A tryptophan on one of the target's strands offers a broad aromatic surface to a binder, beside a patch of valines and a strand edge open to backbone hydrogen bonds. The target is a peptidase S24/S26A/S26B/S26C domain-containing protein from an unclassified Acidiphilium, and the sequence may cover just one domain.

Target sequence: MEGPIDLSEILDLRRPSRYPVRVAGDALARRGILSGDILIADAATPPAPGKVAVVMLAGDVLVAQLAWRNGQWQLLSGRAGTEPVPVEGDDAEIWAIITGLVRTQV

Starting minibinder, 75 residues: SKEELVEIFEKYAKEFVPDAEDIEVKYINENGVVLFQIERNGEKGYIIVSKDKDDGTILILDLPHSERALERLMR

Backbone model:
């Protein structure tokens, strides 16, 4: 145990609802998520507008920012001019909210 | 292709879980998602690898446990 610094306390990885997600590729860079980042996903954190989420949608698994519009959740792409994607139907589920990020490649 | 998804797993998941044993593909779909069952320190676990066909983003989810993830993904 490393004395006064405990990353599990800061990131709260001891919670059973949390799991790491590694990202490769630059498509999320406009959201501040870079290739090589490790995201901390928490399935017990409720969704809220502006949060970044892990979403299952029509058999895909993806990470995107949430918006609440027109009575439904929508996924924001982070690319200019790209329209939001609705999270709706039996094939859609928000799995977890990103509560933290670890970046070891600076 | 399905071969590409397996290669992605071998490249990224072995870096992510170097001690993973008994690696089995449990599910693959046409959208670029694969689910692996692994064993790590004697405990069963699951890894989802997803590749976006349009922008190439790769996500590797290291799920703590639960066959319920299989049910949700495969539904």
């Amino acid at each position: 145990m490393e004395g006064p610094i405990d990353l599990s306390e800061i990131l709260d990885l001891r919670r059973p609802s949390r799991y790491p997600v590694r990202v490769a590729g630059d498509a999320l860079a406009r959201r501040g998520i870079l290739s090589g980042d490790i995201l901390i996903a928490d399935a017990a954190t409720p969704p809220a507008p502006g949060k970044v989420a892990v979403v299952m949608l029509a058999g895909d698994v993806l990470v995107a920012q949430l918006a609440w519009r027109n009575g439904q959740w929508q996924l924001l792409s982070g690319r200019a001019g790209t329209e939001p994607v609705p999270v709706e139907g039996d094939d859609a589920e928000i799995w977890a909210i990103i509560t933290g990020l670890v970046r070891t490649q600076v | 292709s399905k071969e590409e998804l397996v290669e992605i797993f071998e490249k990224y998941a072995k870096e992510f879980v170097p001690d993973a044993e008994d690696i089995e593909v449990k599910y693959i779909n046409e959208n670029g998602v694969v689910l692996f069952q692994i064993e790590r320190n004697g405990e069963k676990g699951y890894i989802i690898v997803s590749k976006d066909k349009d922008d190439g983003t790769i996500l590797i989810l290291d799920l703590p446990h639960s066959e319920r993830a299989l049910e949700r993904l495969m539904r």

Every structure here, and every gain, loss or tie in binding, is a computational estimate rather than a measurement.

At the start, the binder's fourth strand pairs with the target's backbone at P20, R22 and A24, while its second helix lies against target E93 and W95. Each design makes one change to the parent sequence, meaning the best sequence so far.

How would binding shift if the binder took on I58→L? It is predicted to weaken. Both residues, on the fourth strand, make the same backbone hydrogen bond with target A24, so that contact does not explain the loss. Isoleucine branches at its beta carbon, next to the backbone, and may hold the strand's shape better than leucine.

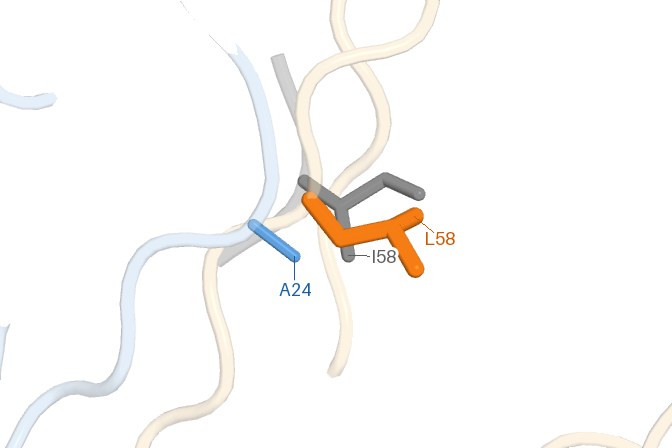
I58→L beside target A24, with the old side chain gray, the new one orange and the target blue. The close-ups each come from a single predicted structure, whose polar contacts are dashed; only those that persist from model to model count as bonds in the text.

What's the predicted effect of D62→E on binding? Negative. D62, further along the fourth strand, rests against target P20 and pairs with its backbone. Glutamate only grazes target Y19 and P20, and binder L61 loses touch with target V61. The charge is unchanged, so the extra length probably disturbs the pairing.

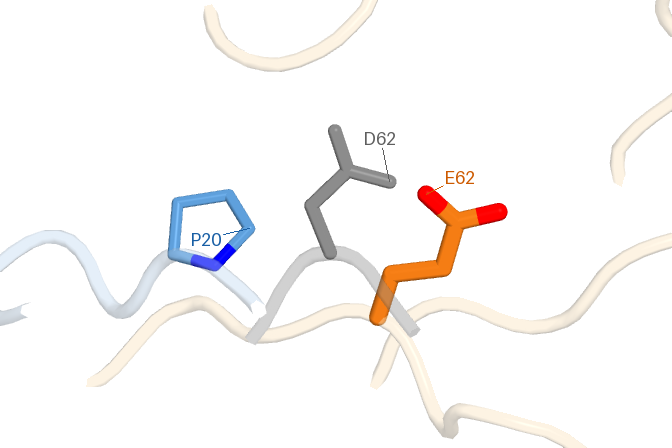
D62→E with target P20.

Is the R72→Y design a stronger or weaker binder than the parent sequence? Neither, as it is computed to be about on par. R72, on the second helix, forms a salt bridge with target E93. Tyrosine instead lies against target M56, D91 and W95 and hydrogen-bonds to the D91 backbone. Binder R68 takes over the bridge to E93, which may help even out the trade. The change is not kept.

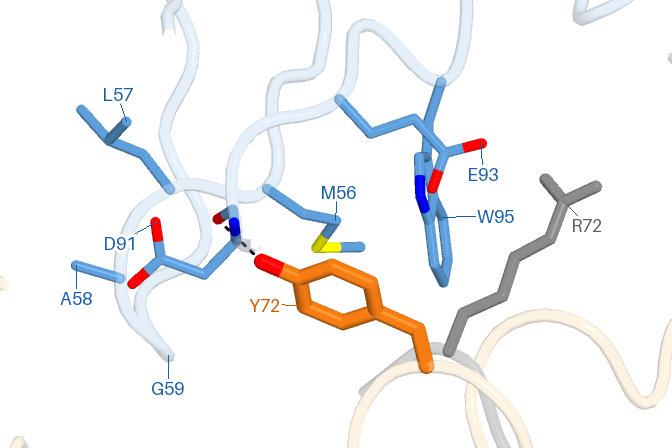
R72→Y among target residues including M56, D91, E93 and W95.

How would binding respond to I60→Q? It is expected to weaken sharply. I60 sits in the middle of the paired strand, bonding to the backbone of target R22 and leaning against that residue. With glutamine, the binder cannot be placed reliably, so there are no new contacts to read. A flexible polar side chain may support this strand poorly.

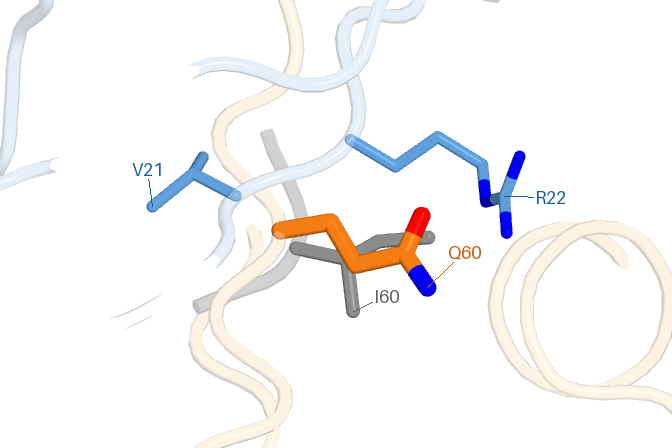
I60→Q with target V21 and R22.

What's the computed effect of G56→W? Strongly negative. G56, at the start of the fourth strand, only brushes target A24, and the tryptophan design yields no trustworthy arrangement of the complex. Glycine takes little room and allows unusual backbone angles, and either property could matter where a loop becomes a strand.

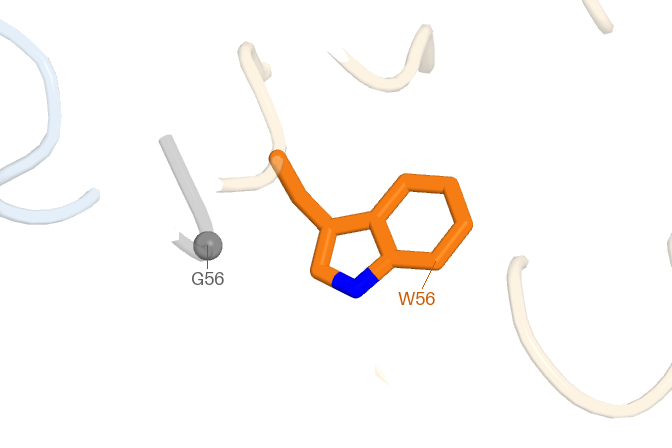
G56→W, with no target residue near enough to be drawn.

Does S50→Q make a stronger or weaker binder? Much weaker, by prediction. S50, on the third strand, hydrogen-bonds to the backbone of target V61. Glutamine can make hydrogen bonds too, but it leaves the binder's position uncertain. Its longer side chain plausibly cannot fit so close to the target's backbone.

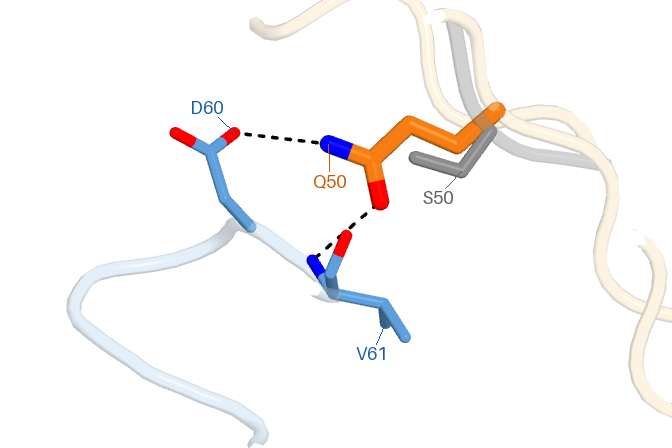
S50→Q with target D60 and V61.

How would binding shift with L61→M? It is predicted to strengthen. L61 reaches from the fourth strand into a hydrophobic patch of target Y19, V21, V61 and W95. Methionine keeps Y19, V21 and V61, and in this model meets V54 in place of W95. Its slender, flexible chain may fit the patch more comfortably. This design becomes the parent sequence.

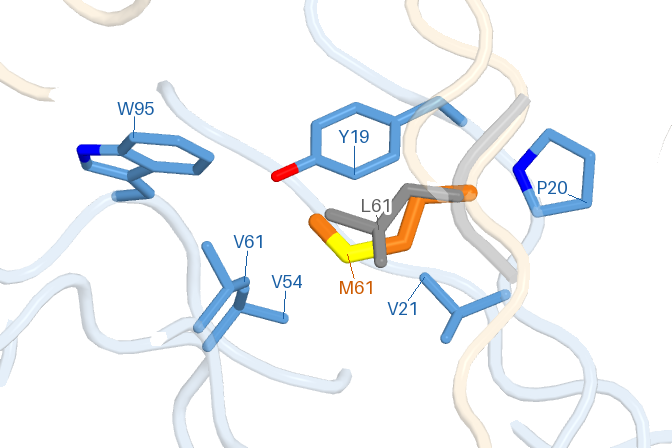
L61→M among target Y19, P20, V21, V54, V61 and W95.

What's the expected effect of L73→A? Negative. In the new parent sequence, L73 on the second helix touches target V61 and W95. Alanine reaches only W95, and binder M61 loses its contact with target V54. The smaller side chain may leave this hydrophobic region underfilled.

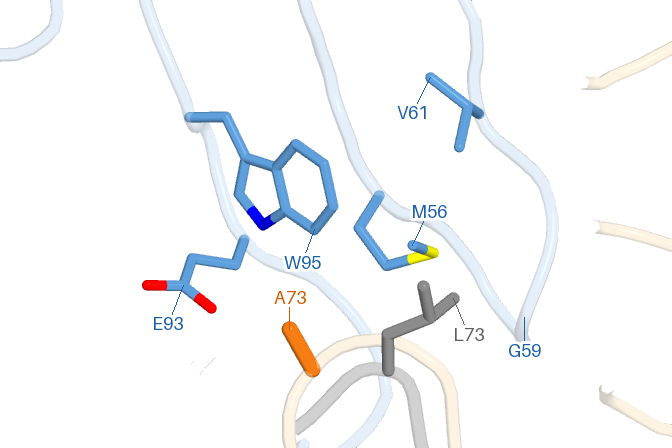
L73→A with target M56, G59, V61, E93 and W95.

Is the A69→S design stronger or weaker than the parent sequence? Weaker, as modelled. A69, also on the second helix, sits against target W95. Serine stays there and adds a hydrogen bond to target E93, while binder F16 loses target V21 and I38. The new bond may not repay the cost of tucking a hydroxyl against the aromatic ring.

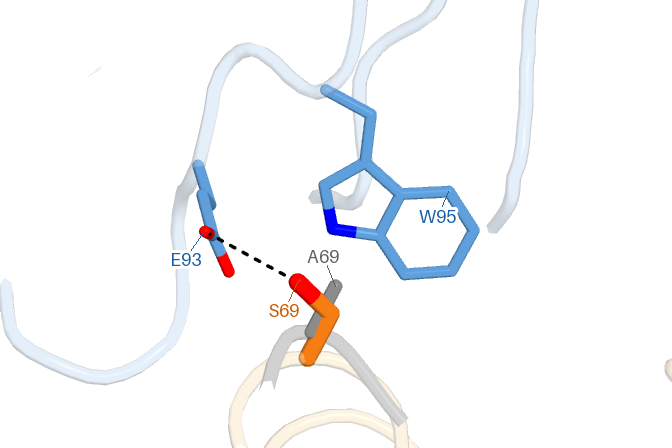
A69→S with target E93 and W95.

What would happen to binding if the binder took on F16→N? It is expected to weaken. From the first helix, F16 covers target P20, V21, R22 and I38. Asparagine hydrogen-bonds to R22 but gives up the rest, and binder N31 loses its bonds to the backbone of target A58 and G59. This largely nonpolar surface seems better served by a broad ring.

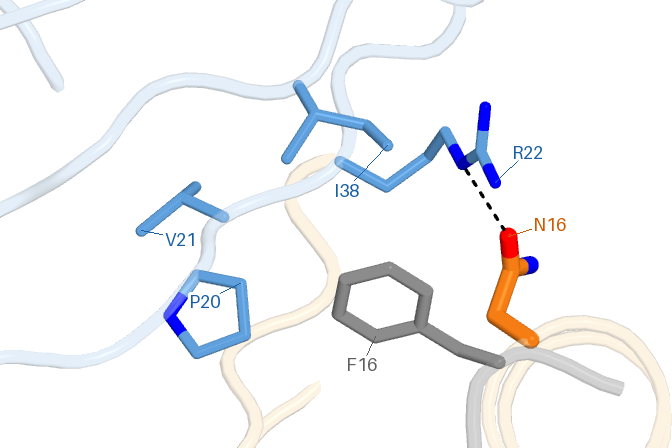
F16→N with target P20, V21, R22 and I38.

What's the predicted effect of N29→V? Strongly negative. N29, on the first strand, hydrogen-bonds to the backbone of G59 in a target loop. Valine still touches G59, but its side chain cannot make that bond. Binder N31 also loses its bond to G59, and binder F16 parts from target V21 and I38. The loop's backbone appears to need polar partners.

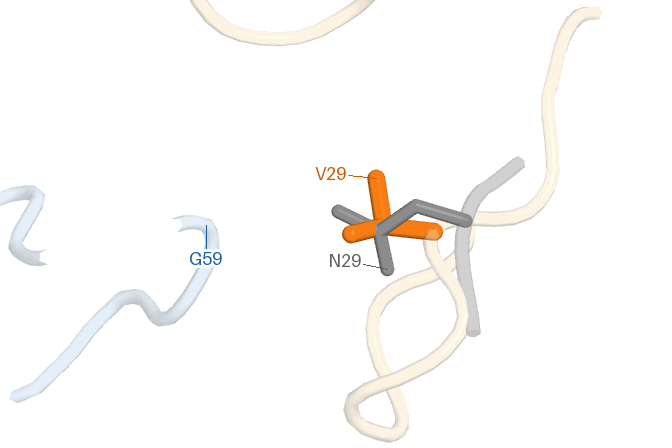
N29→V with target G59.

Is the L73→F design a stronger or weaker binder? Neither, since the prediction is roughly level with the parent sequence. Where leucine meets target V61 and W95, phenylalanine only skims W95, though binder R72 now settles against that ring. Given alanine's result, hydrophobic bulk here may matter more than leucine's particular contacts. Leucine stays.

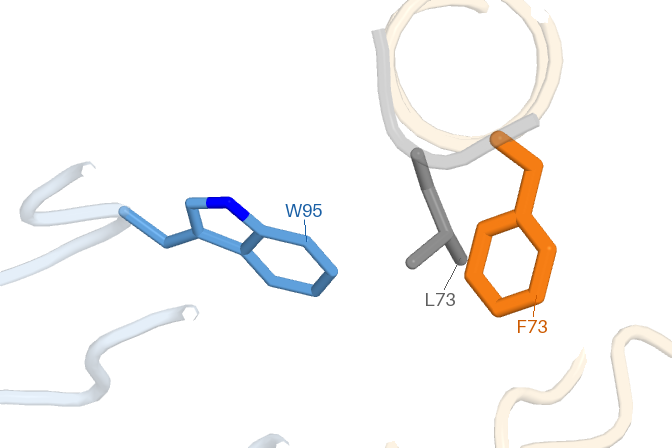
L73→F near target W95, with the old binder laid onto the new pose.

How would I58→F shift binding? It is computed to weaken greatly. The backbone bond to target A24 survives, as it does with leucine, and the small differences elsewhere do not account for so large a drop. Both replacements lack isoleucine's beta branch, which suggests that side-chain shape matters at this end of the strand.

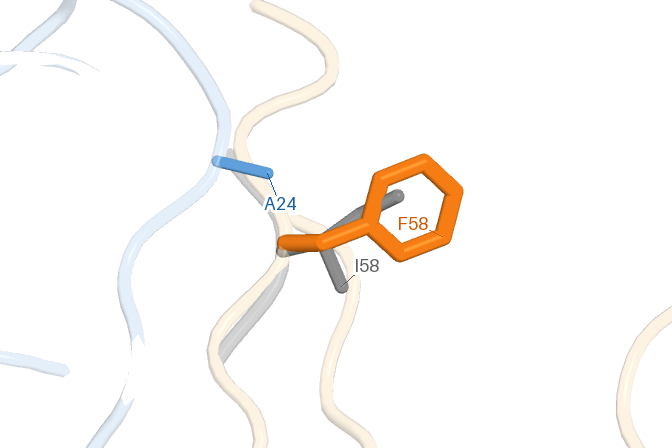
I58→F with target A24.

What's the modelled effect of D52→S? Positive. D52, on the third strand, has no lasting contact with the target, while serine lightly brushes target D60, V61 and L62. Binder K53 gains a backbone hydrogen bond to target D60, and binder V33 and S50 close against target V61, although the hydrogen bonds from binder N31 to D60 and from S50 to V61 are lost. Removing a negative charge near the acidic D60 may ease repulsion. The parent sequence now carries both M61 and S52.

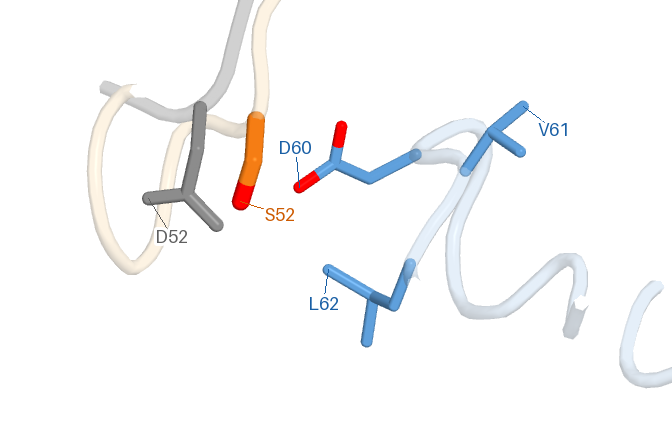
D52→S with target D60, V61 and L62.

Is the L63→P design stronger or weaker than this parent sequence? Weaker, by prediction. L63 ends the fourth strand against target Y19. Proline makes no consistent target contact, and binder F16 loses target V21 and I38. Uncovering the tyrosine and constraining the backbone could both contribute.

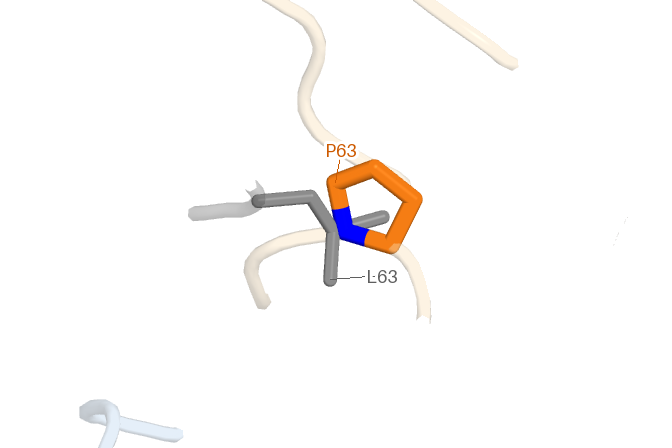
L63→P, with the old binder laid onto the new pose and no target residue near enough to be drawn.

How would binding shift if the binder took on S50→L? It is predicted to weaken severely. Leucine touches target V61 just as serine now does, but the binder moves on the target. Binder F16 loses target V21 and I38, and binder N31 loses its bond to target A58. With polar glutamine and nonpolar leucine both faring badly, size is the likely problem.

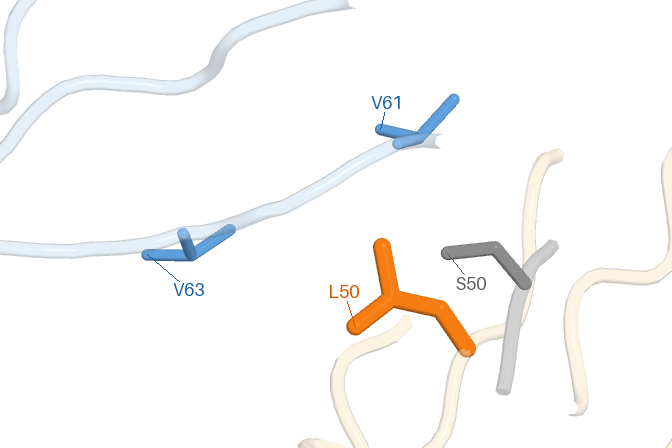
S50→L with target V61 and V63.

What's the expected effect of D54→I? Negative. D54, in a binder loop, forms a salt bridge with target R79. Isoleucine exchanges it for contacts with target L62, L75, S77 and V85, while binder V33 and S50 come away from target V61. The added contact apparently does not make up for the lost charge pair and the looser fit nearby.

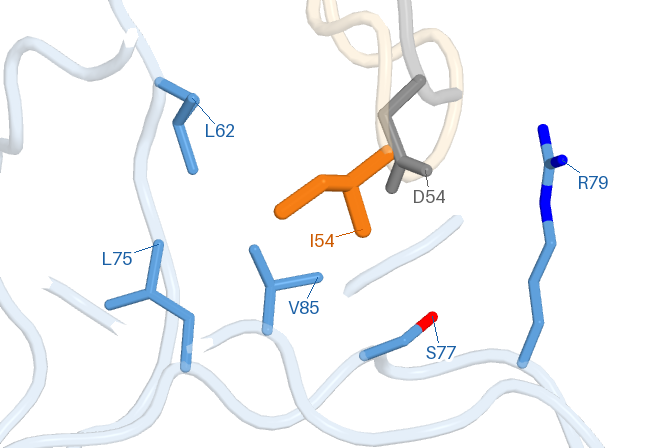
D54→I among target L62, L75, S77, R79 and V85.

Does I60→V give a stronger or weaker binder? Neither, as it is predicted to be about equal. Valine keeps the backbone pairing with target R22 but no longer leans against that residue. Set beside glutamine's result, this suggests that a nonpolar, beta-branched residue matters more than the extra contact. The change is not carried forward.

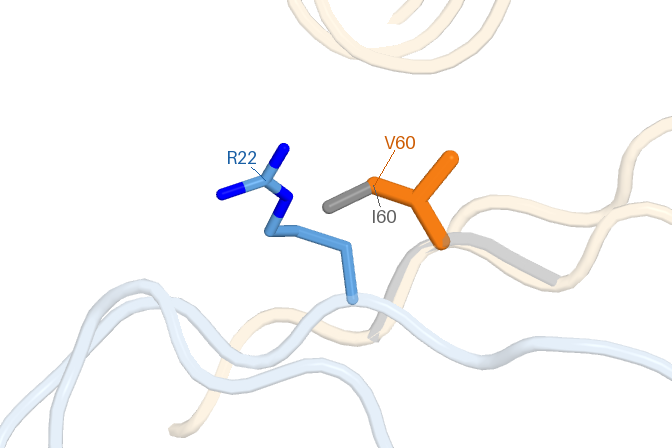
I60→V with target R22.

Which design comes out best overall? The one carrying L61→M and D52→S, which is predicted to bind far better than the starting design, with a confidently modelled interface.

Final sequence: SKEELVEIFEKYAKEFVPDAEDIEVKYINENGVVLFQIERNGEKGYIIVSKSKDDGTILIMDLPHSERALERLMR

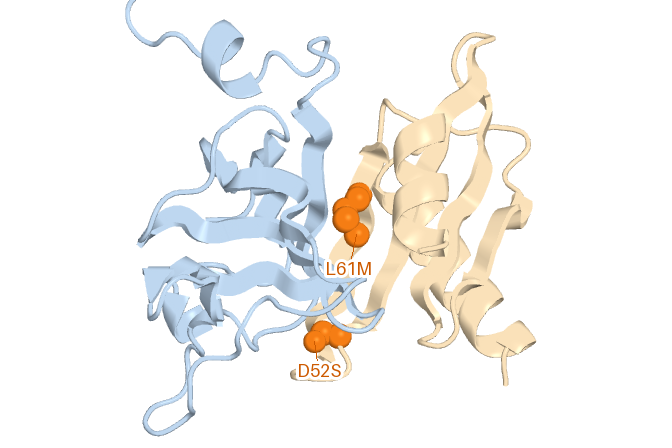
The whole final complex, with the target pale blue, the binder pale orange and the changed side chains, M61 and S52, as orange spheres.

What does this target want from a binder? The predictions favor a strand whose positions 58, 60 and 62 pair with the backbone of target A24, R22 and P20, with isoleucine at 58, isoleucine or valine at 60, and aspartate at 62. Around that strand they favor hydrophobic cover: binder L59 and M61 on the patch around target V21 and V61, L63 on target Y19, and F16 over target P20 and I38. Near target W95, they prefer alanine to serine at binder position 69 and a bulky nonpolar residue at 73, while 72 accepts arginine or tyrosine.

Toward the target's loops, the predictions favor small or polar binder residues: N29 bonding to the backbone of target G59, serines at 50 and 52 near target D60 and V61, and D54 opposite target R79. They argue against bulk at binder positions 50 and 56, a negative charge at 52, proline at 63, losing the beta branch at 58 or 60, and trading the polar contacts at 29 or 54 for hydrophobic ones.